Student: The target is a type II toxin-antitoxin system mRNA interferase toxin of the RelE/StbE family, from Duganella.

Target sequence: MNARWTRRAAQDRKSLFDYIEQRSVEGAISTDEEIRKMATLIADFPHLGHQGRVSGTFEFDITKQIVLVYRLRPRLQVVEFLRVIHTRRDFP

Starting nanobody: QVQLQESGGGLVQAGGSLRLSCAASGNTDNINLMGWYRQAPGKEREFVAAIISGGNPAYADSVKGRFTISRDNAKNTVYLQMNSLKPEDTAVYYCASGAFKYWGQGTQVTVSS

A model of the two together, with the target as the first chain:
Amino acid sequence: MNARWTRRAAQDRKSLFDYIEQRSVEGAISTDEEIRKMATLIADFPHLGHQGRVSGTFEFDITKQIVLVYRLRPRLQVVEFLRVIHTRRDFP
Amino acid sequence: QVQLQESGGGLVQAGGSLRLSCAASGNTDNINLMGWYRQAPGKEREFVAAIISGGNPAYADSVKGRFTISRDNAKNTVYLQMNSLKPEDTAVYYCASGAFKYWGQGTQVTVSS
């Protein structure tokens, strides 16, 4: 399947990048590349994630601090990424 | 930092078997996914198999049914059992972890006809 990023997920990626970049440009680039690579793998193997907190979604922990939230669109051959959650930034 | 050490590569005849191991050491508390990629001469590195800490595996189509990935979480070690080996399986096999942030140095697998 192909990875698709919603507007909100793309915004999450940008916000995380900017947050990390303030501390390390190299760290921001490396982390965003990890997210992209994992999204590609999840698009091919969507069962790697577990059932998400929201019904109809899945979650994959890239690290304890970075979680991808996604849903499957099988008829479109798409895995749609809904959120990128950074637990120290995005938790209530 | 995480260090990955592969072992178990070698020369084997077509139809034979090998078992690769990869031990993770260092700051391993944050490792969910571990897996294997391979790179043949003149080709790009390609996905082989991966497994999460919960035990769910993923396999490339070219190895499904012949390769089995398994994991010992207590040892932070992942294993790749490779059966029914073919000459096209010849490659350097790399262990990867940490959302593919950490890589081993590779172990050569050569399958002769």
């Amino acid at each position: 399947m192909n990875a698709r990023w919603t507007r909100r997920a793309a915004q999450d990626r940008k916000s995380l990048f900017d947050y990390i970049e303030q501390r390390s440009v190299e760290g921001a680039i490396s982390t965003d590349e990890e997210i992209r690579k994992m999204a590609t793998l999840i698009a091919d193997f969507p069962h790697l994630g577990h059932q998400g907190r929201v019904s109809g979604t899945f979650e994959f922990d890239i690290t304890k601090q970075i979680v991808l939230v996604y849903r499957l669109r099988p008829r479109l051959q798409v895995v749609e990424f809904l959120r990128v959650i950074h637990t120290r930034r995005d938790f209530p | 930092q995480v260090q990955l050490q592969e072992s178990g590569g070698g020369l084997v005849q077509a139809g034979g078997s090998l078992r690769l191991s990869c031990a993770a050491s260092g700051n391993t508390d944050n490792i969910n996914l571990m897996g294997w990629y391979r790179q043949a001469p003149g080709k790009e590195r390609e996905f082989v198999a991966a497994i999460i800490s919960g035990g769910n595996p993923a396999y490339a189509d070219s190895v499904k049914g012949r390769f089995t990935i398994s994991r010992d979480n207590a040892k932070n070690t992942v294993y790749l059992q490779m059966n029914s080996l073919k000459p096209e399986d010849t490659a350097v096999y790399y262990c990867a972890s940490g959302a593919f942030k950490y890589w081993g140095q590779g172990t050569q697998v050569t399958v002769s006809s």

Tutor: Every structure and outcome here comes from prediction, and none reflects a measured affinity.

Student: Numbering each chain sequentially, what do the nanobody changes N30S and K101R do?

Tutor: The pair is computed to be unfavorable. In CDR3, Lys101 rests against the target's Glu34, whereas arginine forms a salt bridge with it and a hydrogen bond to Thr31. In CDR1, however, Ser30 keeps only the packing on the target's Thr63, losing asparagine's hydrogen bonds to Gln65 and the Lys64 backbone. The shorter side chain may cost more than the salt bridge repays.

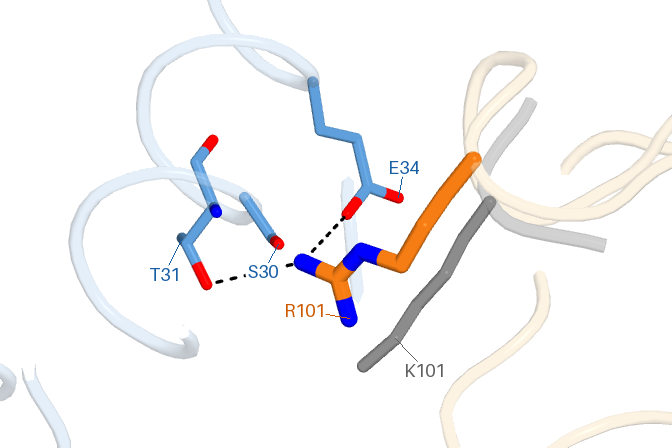
K101R near the target's Ser30, Thr31 and Glu34, with the old side chain gray, the new one orange and target residues blue. These views use one predicted model apiece and draw its polar contacts as dashes; the description keeps to bonds found in a majority of the models.

Student: What about I52M and A58P, both in CDR2?

Tutor: They are predicted to be strongly deleterious, leaving no reliable binding pose. Ile52 normally packs against the target's Phe60, and Ala58 against its Phe45 and Leu48. Methionine is longer and more flexible, while proline constrains the backbone, so either could upset these hydrophobic contacts.

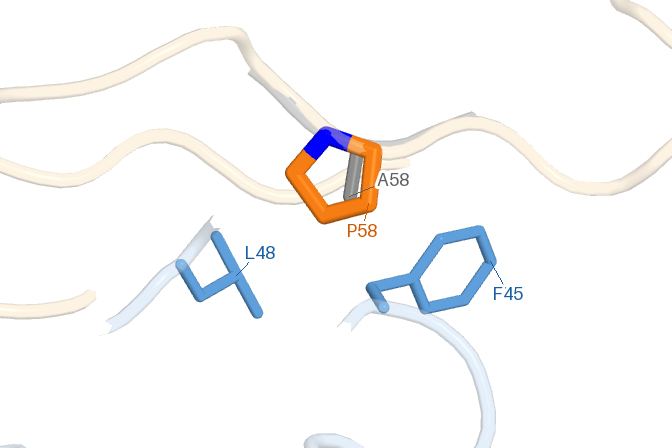
A58P overlaid on the incumbent's pose, beside target Phe45 and Leu48.

Student: Next come N30L, L33G and G98S.

Tutor: This variant is computed to be highly unfavorable, and its placement is uncertain. Leucine lacks Asn30's hydrogen-bonding amide, glycine removes the side chain with which Leu33 meets the target's Met38, and serine adds bulk where Gly98 grazes its Glu34. Any of these could contribute.

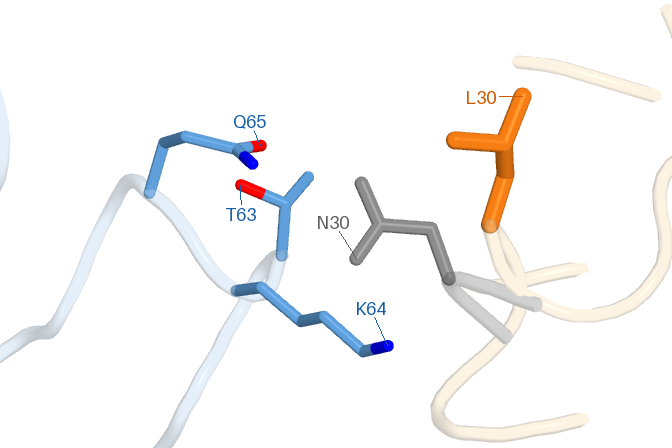
N30L overlaid on the incumbent's pose, near target Thr63, Lys64 and Gln65.

Student: How do Y59N and F100Y fare?

Tutor: Together they are predicted to be severely deleterious, with no dependable pose. Tyr59 in CDR2 only brushes the target's Phe45, while Phe100 in CDR3 packs on its helix at Lys37 and Leu41. An added hydroxyl might suit that surface poorly, or Tyr59 might support the nanobody's own structure.

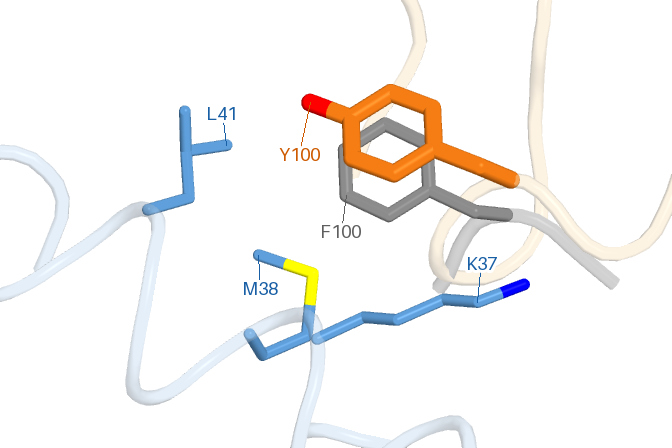
F100Y with target Lys37, Met38 and Leu41.

Student: And N56T, A58G and A99G?

Tutor: The combination is computed to be very unfavorable, and no clear pose emerges. Asn56 in CDR2 hydrogen-bonds to the backbone of the target's His47, which threonine may not reach. The glycines remove the methyl groups of Ala58 and Ala99, the latter lying against the target's Glu34 and Met38, and may also loosen both loops.

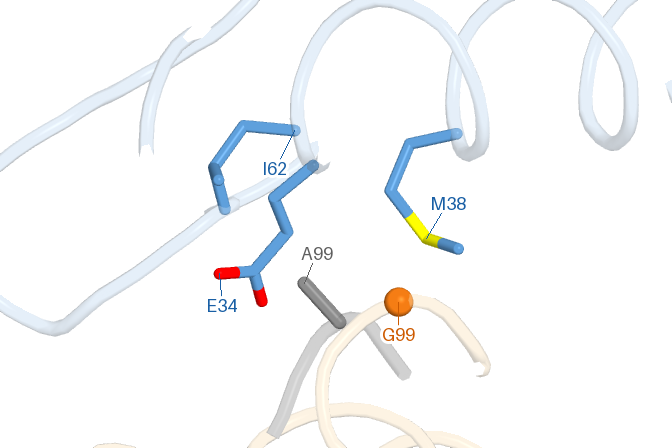
A99G with target Glu34, Met38 and Ile62.

Student: What happens with N32H, G98T and F100R?

Tutor: A strongly deleterious effect is predicted, with the docking left unresolved. Asn32 in CDR1 hydrogen-bonds to the backbone of the target's strand at Asp61, a geometry histidine may not reproduce. Threonine adds branching at 98, and arginine replaces Phe100's ring with a positive charge near the target's Lys37, which could repel it.

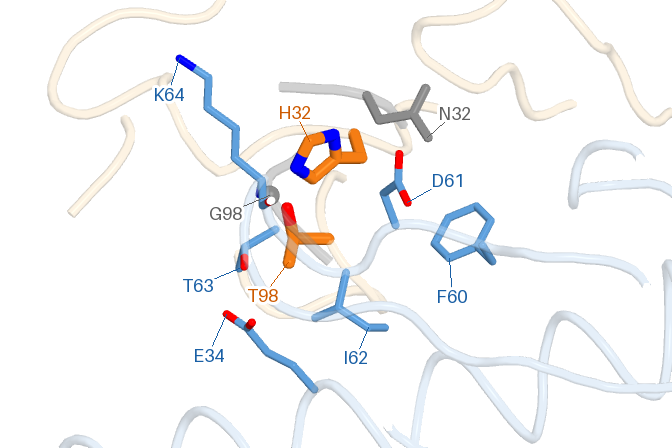
N32H and G98T near target Glu34 and residues Phe60 to Lys64.

Student: Suppose the changes are N32R and G98Y.

Tutor: These are computed to be highly unfavorable, again without a trustworthy pose. Both side chains are much larger than those they replace. Arginine may disrupt the bond to the target's Asp61 backbone, and tyrosine may not fit beside its Glu34.

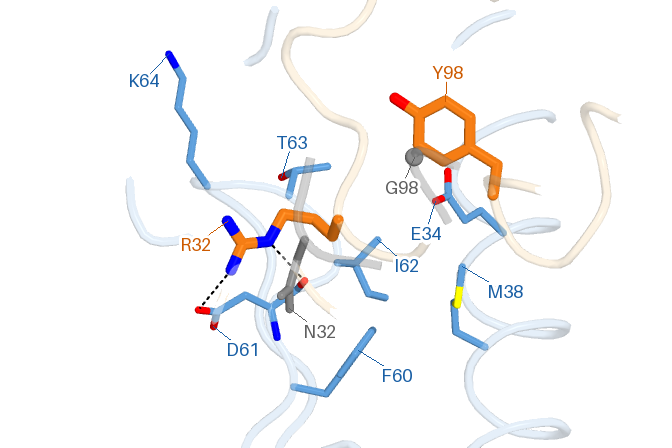
N32R and G98Y near target Glu34, Met38 and Asp61.

Student: What of I52M, A58W and Y59I?

Tutor: The trio is predicted to be severely deleterious and has no convincing placement. Tryptophan is plausibly too large for the space Ala58 fills beside the target's Phe45 and Leu48. The contacts of Ile52 and Tyr59 are at stake too, so the cause stays open.

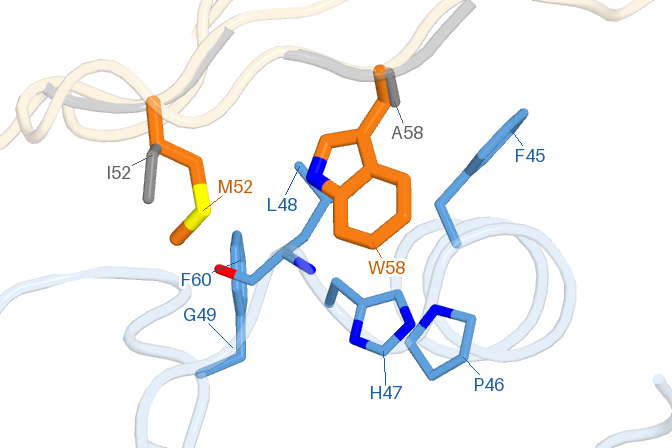
A58W and I52M overlaid on the incumbent's pose, near target Phe45, Leu48 and Phe60.

Student: How about S53Y and P57T in CDR2?

Tutor: They are predicted to be beneficial, and this variant becomes the incumbent. Neither original residue touches the target consistently. Tyr53 still does not, and Thr57 just reaches the target's Leu48. Neighboring Asn56, though, gains packing against Leu48 and a hydrogen bond to its backbone. Removing proline may let the loop settle closer, although neither change is tested alone.

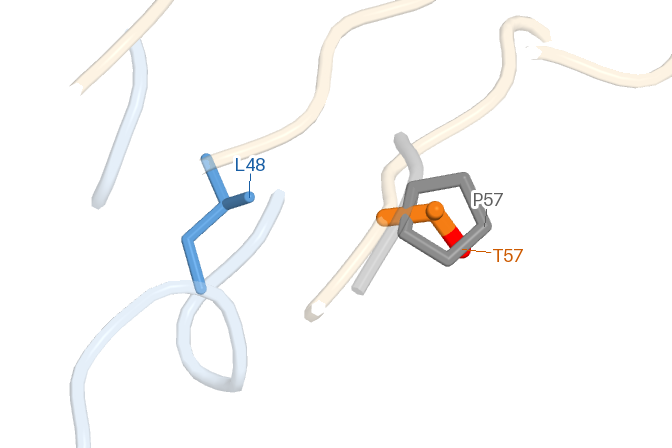
P57T beside target Leu48.

Student: From there, what do I31L, I52T and Y53S do?

Tutor: The set is computed to be favorable, so all three carry forward. Ile52 packs on the target's Phe60, whereas the smaller Thr52 packs on Leu48, perhaps fitting the adjusted loop better. Positions 31 and 53 make no lasting contact before or after, so contacts cannot explain any part they play. Tyr53 is evidently not essential.

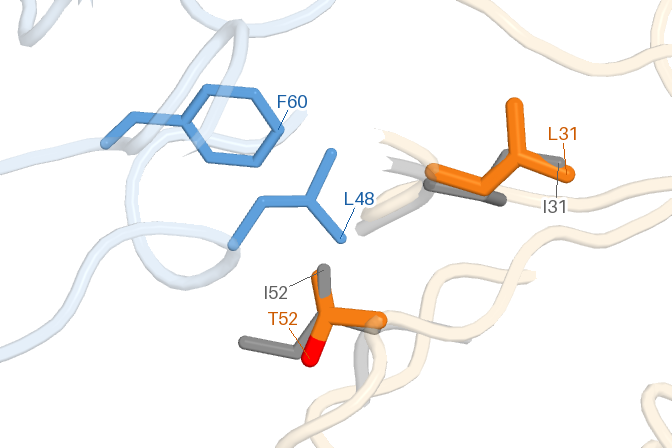
I52T and I31L with target Leu48 and Phe60.

Student: Next are A58M and G98N.

Tutor: They are predicted to be strongly deleterious, and the pose becomes unreliable. Both enlarge small residues facing the target, Ala58 at its Phe45 and Leu48 and Gly98 at its Glu34. Crowding is a reasonable guess at either site.

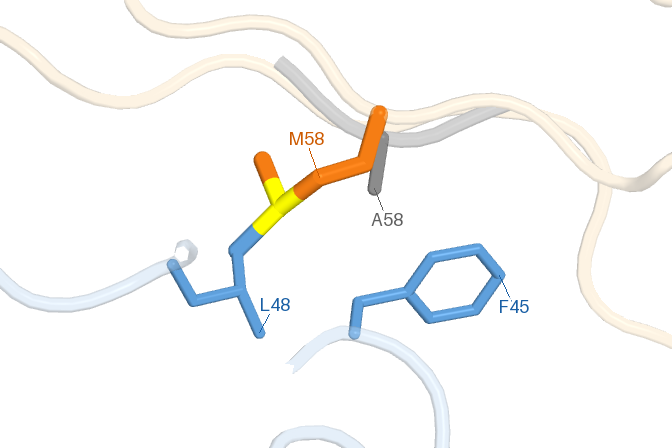
A58M beside target Phe45 and Leu48.

Student: What about N30D, A58I and K101H?

Tutor: This variant is computed to be very unfavorable, with no credible docking. Asn30 now simply packs on the target's Thr63, and aspartate introduces a charge there. Isoleucine enlarges position 58, while histidine is shorter than Lys101 and mostly uncharged, probably a weaker partner for the target's Glu34.

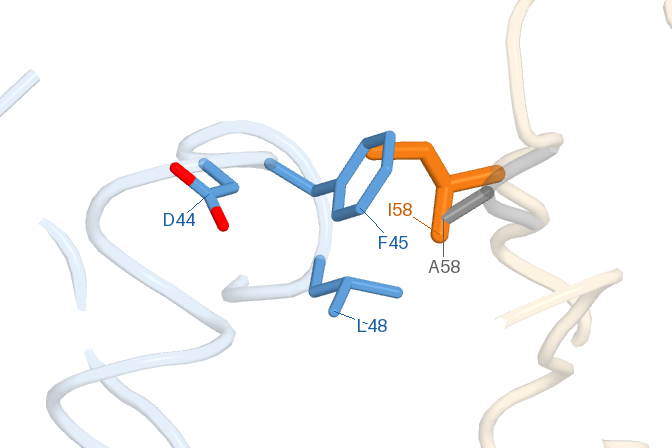
A58I overlaid on the incumbent's pose, near target Asp44, Phe45 and Leu48.

Student: And D29Y, A58V and Y59S?

Tutor: The prediction is strongly deleterious, although a pose survives. Tyr29 in CDR1 packs on the target's Lys64, which Asp29 only grazes. Val58 retains the contacts with the target's Phe45 and Leu48, and Ser59 still brushes Phe45, but Asn56 stops packing on Leu48. Valine may nudge CDR2 outward, yet these modest differences hardly explain so large a drop.

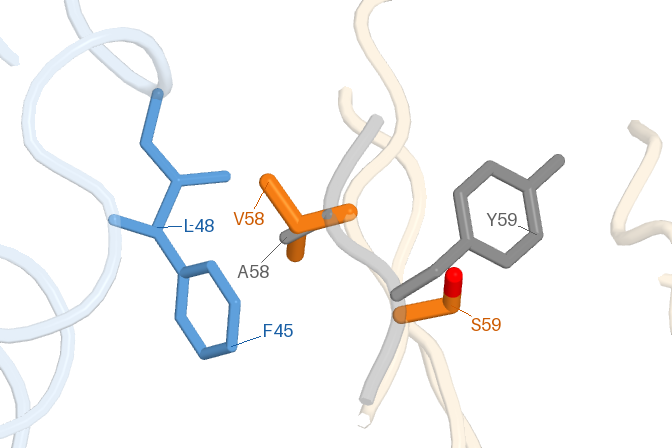
A58V and Y59S beside target Phe45 and Leu48.

Student: What follows from D29S, N30K and L33V, all in CDR1?

Tutor: They are computed to be highly unfavorable. Val33 keeps leucine's contact with the target's Met38 and adds Phe60. However, position 29 loses its light touch on the target's Lys64, position 30 leaves Thr63, and Lys101 no longer packs on Glu34. Placing Lys30 near the target's Lys64 might push the loop away.

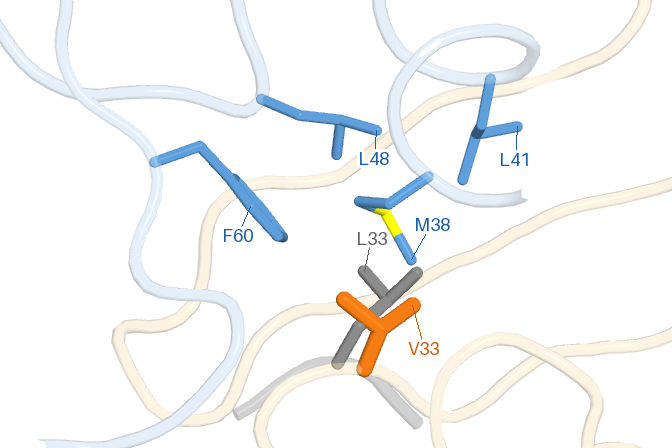
L33V among target Met38, Leu41, Leu48 and Phe60.

Student: How do N56R, A58S and Y59L compare?

Tutor: A severely deleterious result is predicted, with no well-defined pose. Asn56 both packs on the target's Leu48 and bonds to its backbone, a close fit that the long arginine may not match. Serine brings a hydroxyl to Ala58's hydrophobic contact, and leucine removes Tyr59's ring near the target's Phe45.

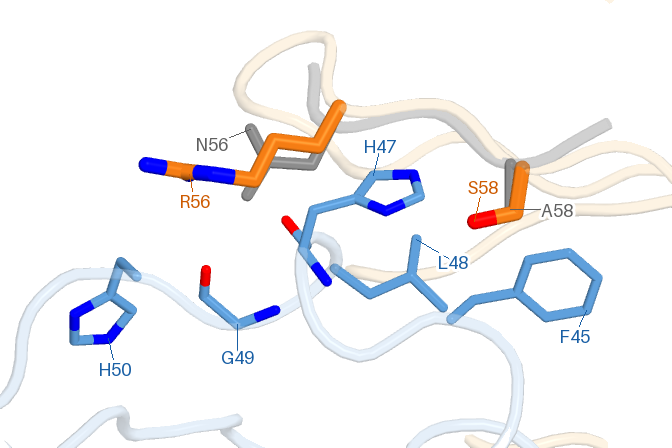
N56R and A58S near target Phe45 and residues His47 to His50.

Student: What about D29S, S53Y and F100W?

Tutor: These are computed to be favorable, giving a new incumbent. Trp100 keeps phenylalanine's packing on the target's Lys37 and Leu41 and adds Met38, suggesting that a broader ring covers this helix better. Ser29 hydrogen-bonds through its backbone to the target's Lys64, which aspartate merely skims. Tyr53 again makes no stable contact. The credit cannot be divided, and D29S also appears in a much poorer variant.

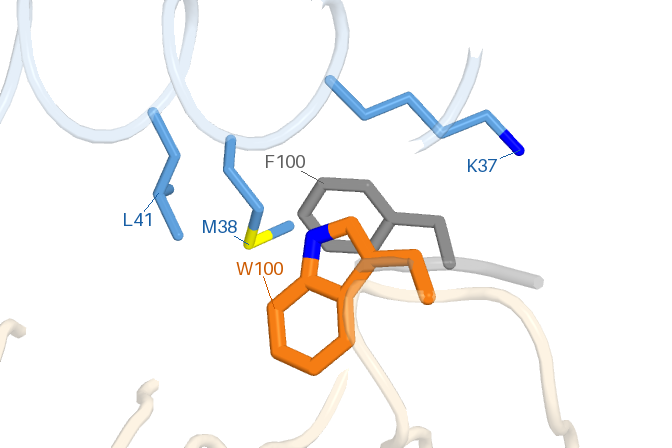
F100W against target Lys37, Met38 and Leu41.

Student: On that background, what do N56T, A58V and A99G do?

Tutor: They are predicted to be strongly deleterious. Asn56 now bonds to the backbone of the target's Leu48 and Gly49, whereas threonine only skims His47 and Leu48. Val58 keeps its packing, but Thr52 loses hold of Leu48. Gly99 makes only faint contact with the target's helix, where alanine packs on Glu34 and Met38. Both CDR2 and CDR3 appear to loosen.

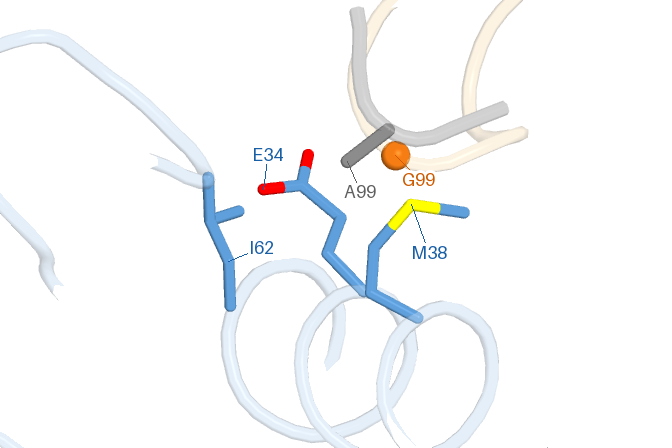
A99G with target Glu34, Met38 and Ile62.

Student: And A58L with G98T?

Tutor: The pair is computed to be very unfavorable, and no reliable pose remains. Leucine could crowd the target's Phe45 and Leu48, while threonine could obstruct the approach to its Glu34 or strain a backbone shape that suits glycine.

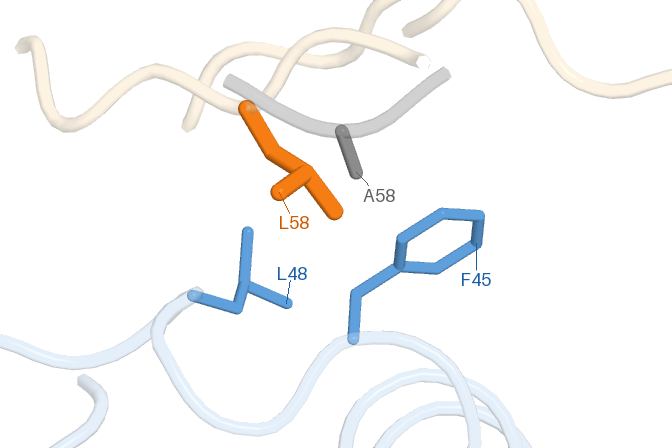
A58L beside target Phe45 and Leu48.

Student: Which design is best overall?

Tutor: The incumbent, which carries D29S, I31L, I52T, S53Y, P57T and F100W. Its interface is confidently modelled, and together these changes are predicted to be strongly beneficial relative to the start.

Final nanobody: QVQLQESGGGLVQAGGSLRLSCAASGNTSNLNLMGWYRQAPGKEREFVAAITYGGNTAYADSVKGRFTISRDNAKNTVYLQMNSLKPEDTAVYYCASGAWKYWGQGTQVTVSS

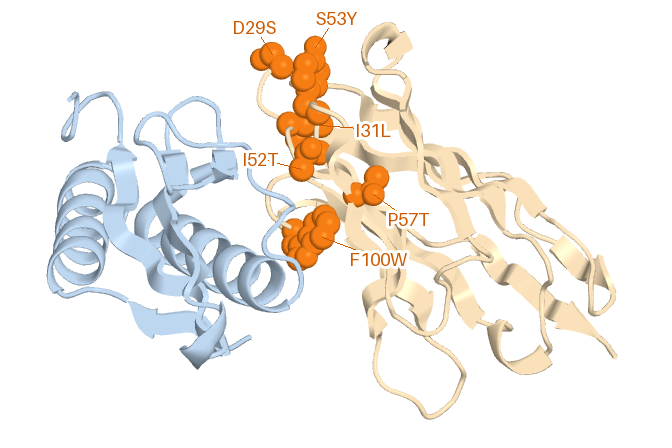
The final complex, with the target pale blue, the nanobody pale orange and side chains that differ from the start as orange spheres.

Student: So what does this target want from a binder?

Tutor: The predictions favor hydrophobic coverage of its helix. A large aromatic, Trp100, spans the target's Lys37, Met38 and Leu41, while Ala99 and Lys101 meet its Glu34. Leu33 packs on the target's Met38 and Phe60, and framework Phe47 on its Leu41 and Phe45.

They also favor compact polar residues along the target's backbone. Asn56 bonds to its Leu48 and Gly49, Asn32 to Asp61, and Asn30 to Lys64, with Ser29 adding a bond from its own backbone. Thr52 packs on the target's Leu48, and threonine rather than proline at 57 may help CDR2 settle there.

Small residues seem to matter too. Every variant replacing Ala58, whether with something larger, smaller or more polar, is computed to be highly unfavorable, as is every one replacing Gly98. The predictions likewise argue against replacing the three contacting asparagines or Tyr59, trimming Ala99 to glycine, or putting a charge at 100. Since changes always come in groups, each of these preferences remains an inference.